User: The target is the dimerisation domain-containing protein of a bacterial glutamate/phenylalanine/leucine/valine/L-tryptophan dehydrogenase, paired here with a 78-residue minibinder.

Target: MDLTIAELGDDLGPSKIVFLRQPTAGLEAFVVVDNVACGPAIGGIRMAPDVTVNEVIRLARAMTLKNAAAGLPHGGGKAGIVGDPSLPSAQKEMLVRAFAQSIRDTHNRPVCAFWRK

Starting binder: SNPELAKRLMELLIEIVELFKKDPEEGRKHEAILASLGDPDDDPENSIILAEEVLENWDMSEELRELIKEIVEVLKKM

Predicted starting complex, target first:
Amino acid sequence: MDLTIAELGDDLGPSKIVFLRQPTAGLEAFVVVDNVACGPAIGGIRMAPDVTVNEVIRLARAMTLKNAAAGLPHGGGKAGIVGDPSLPSAQKEMLVRAFAQSIRDTHNRPVCAFWRK
Amino acid sequence: SNPELAKRLMELLIEIVELFKKDPEEGRKHEAILASLGDPDDDPENSIILAEEVLENWDMSEELRELIKEIVEVLKKM
Repeated sequence: MDLTIAELGDDLGPSKIVFLRQPTAGLEAFVVVDNVACGPAIGGIRMAPDVTVNEVIRLARAMTLKNAAAGLPHGGGKAGIVGDPSLPSAQKEMLVRAFAQSIRDTHNRPVCAFWRK
Repeated sequence: SNPELAKRLMELLIEIVELFKKDPEEGRKHEAILASLGDPDDDPENSIILAEEVLENWDMSEELRELIKEIVEVLKKM
């Protein structure tokens, strides 16, 4: 099935959808930036074993609408991590740190850094 | 949850928003962290872990670093 931006959103957004995987850590995650017309997006992390990109898109839109209704000067976003929130804290920490490393790698890592030794 | 801490958290997040408006390159570099930092109704444990990992390992301006440190302290009280 082909997916288009129109199938994932509307005229308000999302402006950016990021799929993240780190198989060695068992990480599957999503970051959505929905709407930034009023300013950069504020969101949060949802961890759930059945979270989908479509759910994260809906949560990011809820943040956009909540912030707009309150007249706040920022947009809406959301992150989702596939994982059981009842896991022991050490296992949750491993997932969240892998998530942070993956979002770091998308904008702080030089292209082909692995090849430059 | 504690409404005063929730208000303070949102005020700090809005300060980051204002920093990113003044410094669009810093905003582009760190867009994902702000989009992933929590609304006060979220479980603060995951947001604390995220923020601490970012503080330990990311390059950022001193102004942003101090705001994230303050956010961690607020989240720990929640």

Where is the site?

Model: It spans target loops around P40 to G44 and L72 to H74, neighbouring strands, and a helical face from S89 to H107. The structures and binding changes are all computed from modelled interfaces, not measured. Every swap is in the binder, and each design is compared with the parent sequence, the best so far.

User: What do I33→V and L34→W do?

Model: The design is predicted to bind worse. Position 33 only grazes target I103 either way. Binder L34, in helix 2, lies against target P40, A41 and I42, and tryptophan loses that fit while keeping the backbone hydrogen bond to target G43. The ring may be too bulky, though neither swap is tested alone.

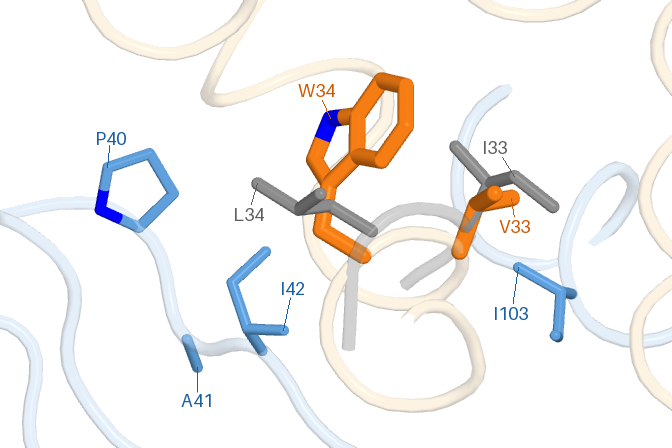
L34→W and I33→V near target P40, A41, I42 and I103, with old side chains gray, new ones orange and target residues blue. Each close-up shows one of several predicted models, with close polar atoms joined by dashes; a bond that most other predictions lack is treated as absent in the text.

User: And K29→G with L34→Q?

Model: Predicted affinity falls sharply. Position 29 stays marginal to target H107, while Q34 gives up both leucine's packing and the bond to target G43. A polar amide probably suits this nonpolar patch poorly, and glycine may also loosen the helix.

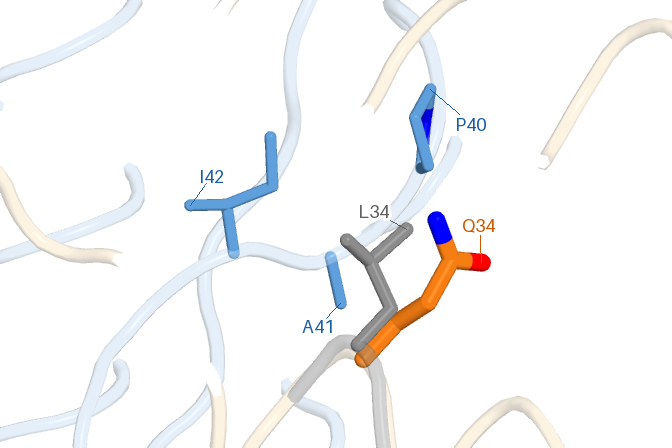
L34→Q beside target P40, A41 and I42.

User: How about E31→Y and E45→Q?

Model: This pair is predicted to bind worse. Y31 rests against target K16 and V33 but cannot keep glutamate's salt bridge to K16. In helix 3, Q45 loses the hydrogen bond to target S89 and the salt bridge to target K92. Either lost charge could matter.

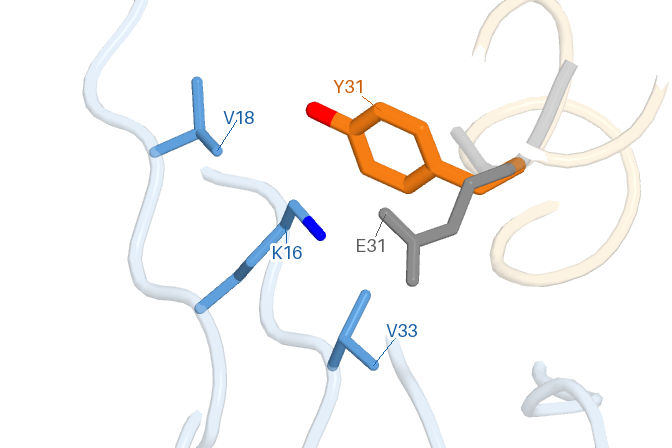
E31→Y with target K16, V18 and V33.

User: What happens with A32→D and S36→T?

Model: Predicted affinity falls. D32 gains a salt bridge to target K16, but T36 trades serine's backbone bond to target I45 and contact with F99 for target V31 and A79. A branched side chain may crowd the end of helix 2, outweighing the new charge pair.

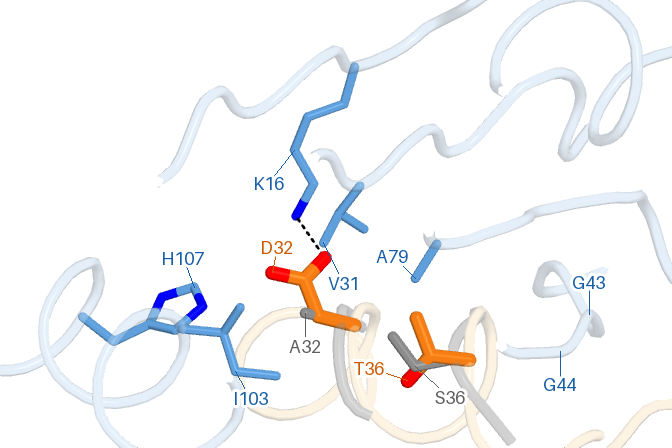
S36→T and A32→D among target K16, V31, G43, G44, A79 and I103.

User: What about H30→F?

Model: It is predicted to bind better and becomes the parent sequence. Neither residue touches the target consistently, so the effect is presumably indirect, perhaps through how helix 2 sits. Binder I33 now meets target I103, and binder A35 and G38 gain backbone bonds, although binder K21 loses its hydrogen bonds.

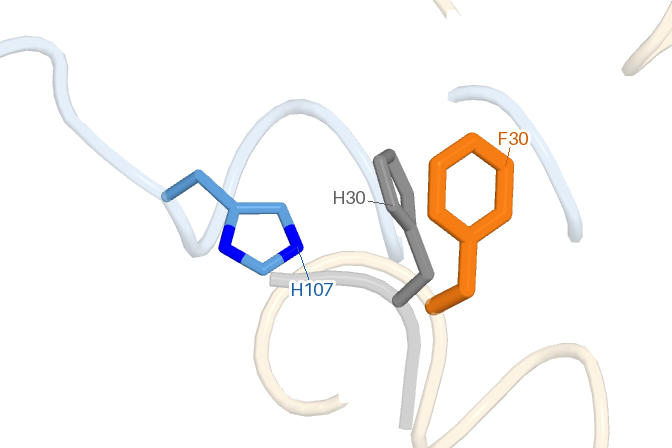
H30→F with target H107.

User: What does E53→R do?

Model: Predicted affinity drops steeply. Binder E53, in helix 3, forms a salt bridge with target R97. Arginine still lies against target R97 and A100 but puts positive beside positive, and binder E56 loses its own bridge to R97. Repulsion is the likely cause.

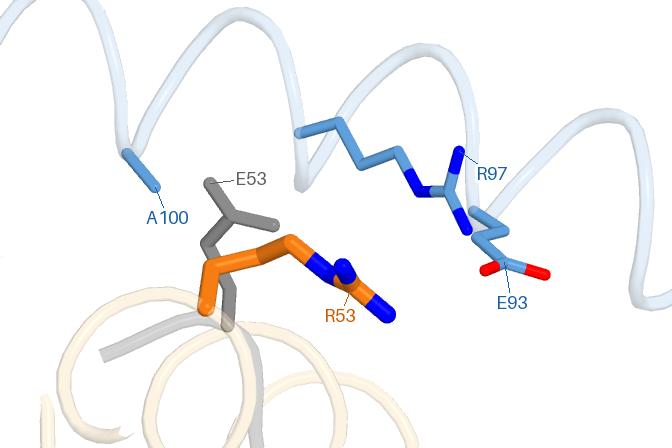
E53→R facing target E93, R97 and A100.

User: And I49→V?

Model: Predicted affinity is essentially unchanged, so I49 stays. Both side chains rest on target E93 and V96, suggesting that the extra carbon of isoleucine adds little there.

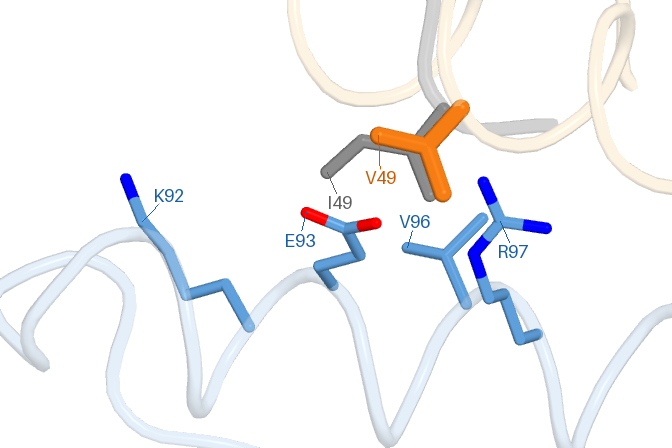
I49→V against target K92, E93, V96 and R97.

User: How do A32→W and E45→Q fare?

Model: Together they are predicted to bind worse. Tryptophan reaches beyond target I103 to K16, V18, V31 and V33, but binder A35 loses backbone bonds to target G43 and G44, as though the ring displaces the helix. Q45 again lets go of target S89 and K92, so the cause could lie with either swap.

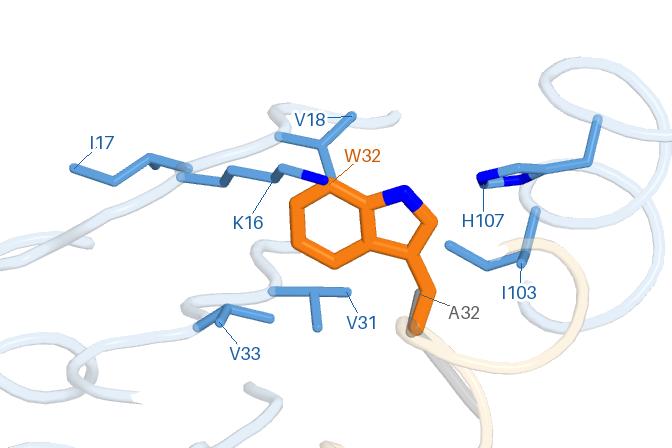
A32→W among target K16, V18, V31, V33 and I103.

User: What about R28→L with D42→Y?

Model: Predicted affinity declines. Position 28 only brushes the target before and after. In the binder's loop, D42 has faint contact with target I45 and K78, and tyrosine retains only that with I45. Such weak contacts do not explain the result.

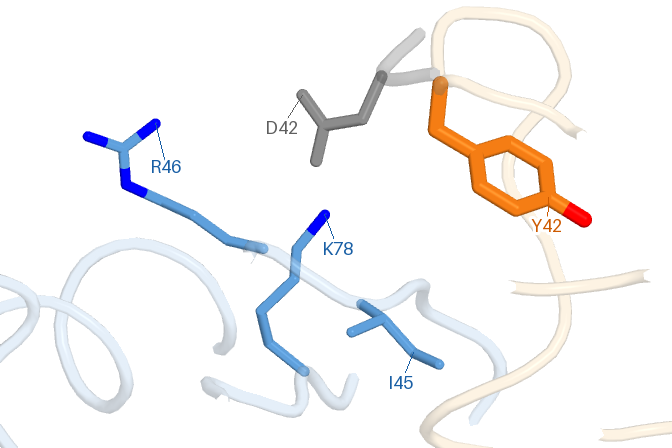
D42→Y near target I45, R46 and K78.

User: And N57→G?

Model: The design is predicted to bind worse, although the backbone hydrogen bond to target R104 survives. The contacts offer no explanation; glycine may make the end of helix 3 too flexible.

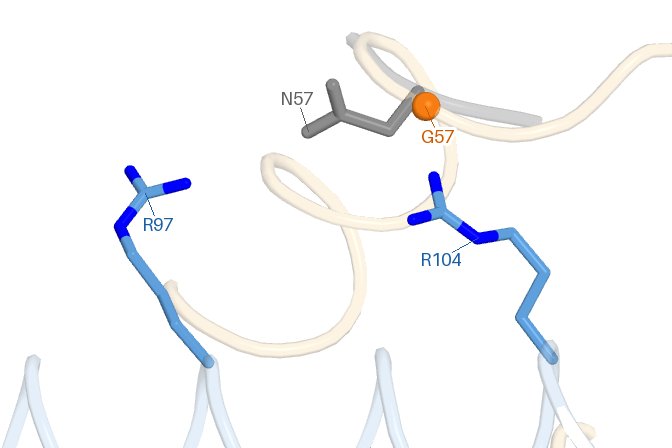
N57→G with target R97 and R104.

User: What does I14→Y do?

Model: Predicted affinity falls. In helix 1, I14 sits against target P73, and tyrosine adds contact with target H74. Meanwhile, binder A35 loses its backbone bond to target A41, so the larger ring may disturb the fit nearby.

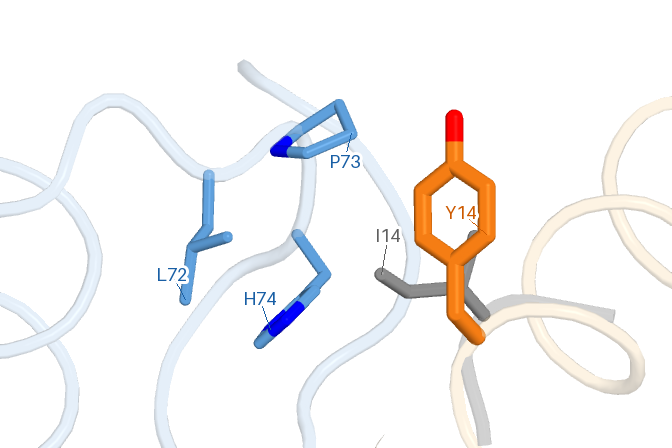
I14→Y beside target L72, P73 and H74.

User: How about K29→E and N46→A?

Model: Predicted affinity rises, and both swaps enter the parent sequence. Position 29 keeps a backbone hydrogen bond to target H107. Position 46 moves its contact from target V96 to I45, and binder D42 and E45 settle against target I45 and K92, respectively. A small nonpolar residue may allow a closer approach, but the credit belongs to the pair.

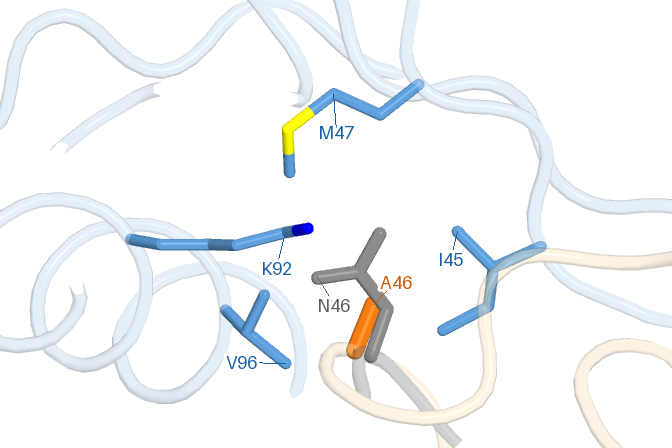
N46→A among target I45, M47, K92 and V96.

User: What happens with D42→L?

Model: It is predicted to bind about as well, and D42 stays. Leucine lies against target I45 and K78 without aspartate's salt bridge to K78, while binder D39 loses its contacts with target M63 and K66. Added nonpolar contact may offset the lost charge pairs.

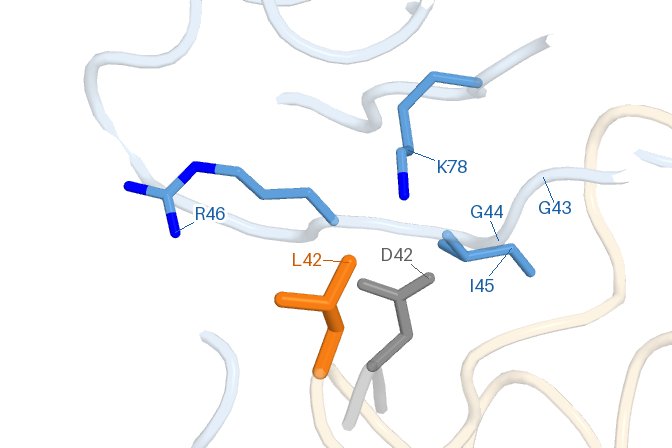
D42→L with target G43, G44, I45, R46 and K78.

User: And K21→N with G38→R?

Model: This design is predicted to bind much worse. Binder K21 hydrogen-bonds to the backbone of target C38 and P73, which the shorter asparagine no longer reaches. In the binder's loop, R38 gains contact with target I42 and G43 but brings positive charge close to target K66. Lost reach and repulsion are both plausible causes.

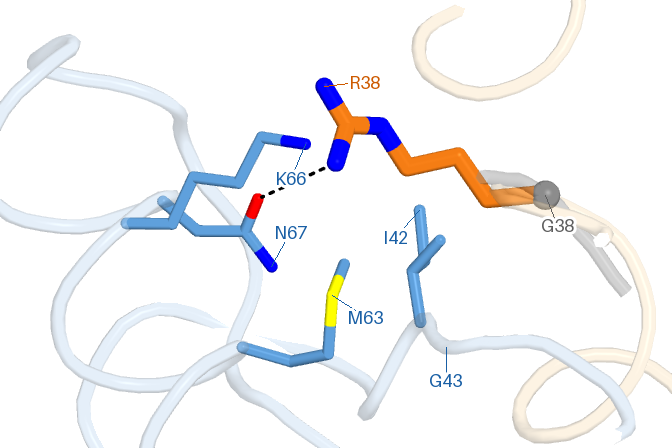
G38→R near target I42, G43, M63 and K66.

User: What about A35→R and E52→R?

Model: Predicted affinity falls a long way, and the binder shifts position. A35 makes backbone bonds to target A41, G43, G44 and K78; arginine loses them all and meets target L72 instead, probably for lack of room. R52, replacing a marginal contact, pairs with target E93 but also sits near the positive R97.

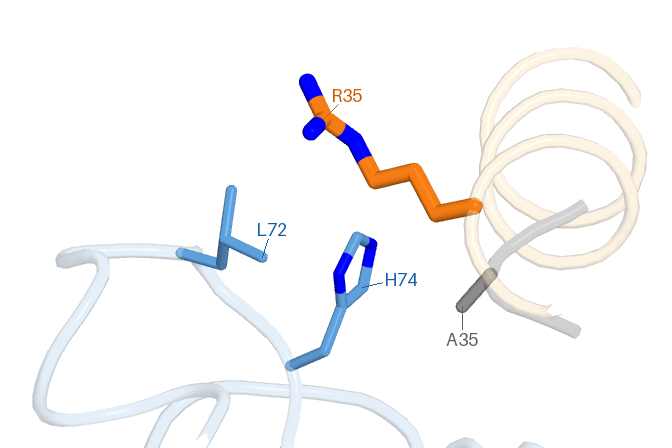
A35→R with target L72 and H74, the old binder laid onto the new pose.

User: How do L37→Y and E45→M fare?

Model: They are predicted to bind far worse. Binder L37 has a backbone bond to target G43, whereas tyrosine makes no lasting contact. Methionine still touches target S89 and K92 but forms neither glutamate's hydrogen bond nor its salt bridge. Both swaps remove polar links, and their shares cannot be separated.

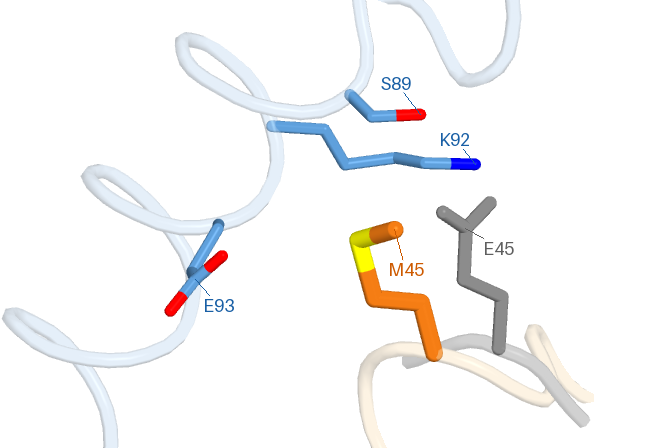
E45→M facing target S89, K92 and E93.

User: And E56→R with W58→I?

Model: There is a large fall in predicted affinity. R56 turns a salt bridge with target R97 into a like-charge encounter, echoing position 53. Just past helix 3, W58 covers target I103 and R104, while isoleucine reaches only R104. Repulsion and lost nonpolar cover may both contribute.

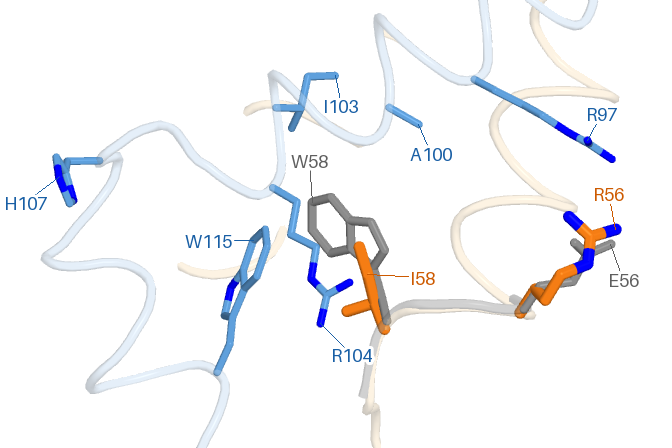
W58→I and E56→R with target R97, A100, I103 and R104.

User: What do R28→K and L64→A do?

Model: The design is predicted to bind better, and both swaps are kept. Position 28 still only skims target H107, and position 64, in helix 4, has no stable target contact. Elsewhere, binder I14 gains contact with target L72 and binder L34 regains its bond to target G43, while some other contacts fade. Any benefit seems indirect, and the contacts do not say which swap supplies it.

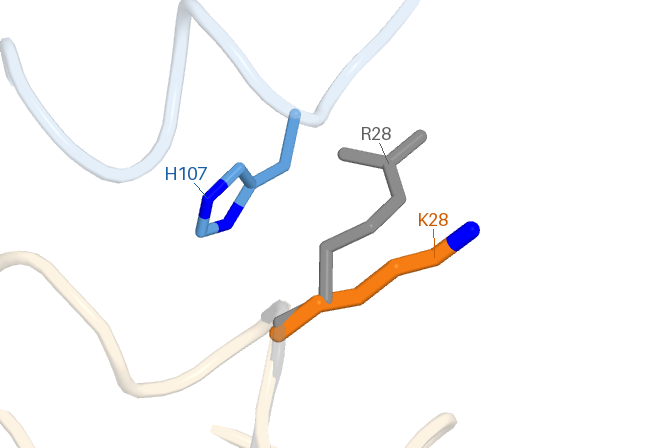
R28→K beside target H107.

User: Which design is best overall?

Model: This one, carrying R28→K, K29→E, H30→F, N46→A and L64→A. It is predicted to bind far better than the start, and its interface is modelled with confidence.

Final binder: SNPELAKRLMELLIEIVELFKKDPEEGKEFEAILASLGDPDDDPEASIILAEEVLENWDMSEEARELIKEIVEVLKKM

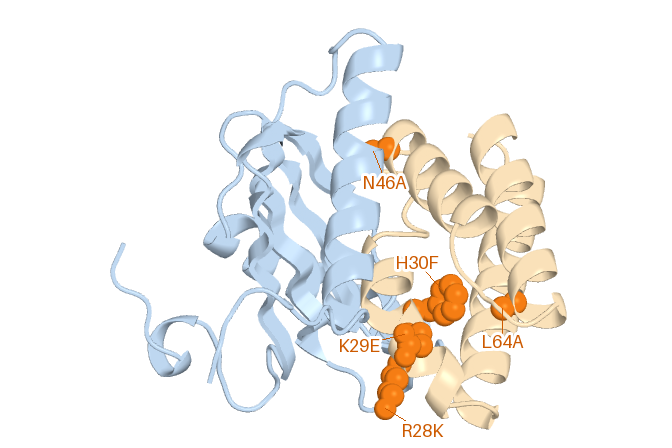
The final complex, with the target pale blue, the binder pale orange and side chains that differ from the start as orange spheres.

User: What does this target want from a binder?

Model: The predictions favor a close backbone fit between binder positions 34 to 39 and the target stretch from A41 to G44. That goes with leucine at 34 and 37, and small residues at 32, 35, 36 and 38. Designs with larger residues there are predicted to bind worse, though each carries a second swap.

They also favor acidic binder residues facing the target's positive ones: E53 and E56 at R97, E45 at K92, E31 at K16 and D39 at K66. The evidence is clearest for E53, while the charge on binder D42 appears replaceable.

Nonpolar contact completes the interface, with binder I14 against target P73, isoleucine or valine at 49 against target V96, and W58 over target I103, while binder K21 reaches the target backbone. The gains come with modest changes around this core, including F30 and, alongside E29, the small A46. The predictions argue against arginine near target R97 or K66, glycine at binder position 57, and bulky rings that add contacts at the cost of backbone hydrogen bonds.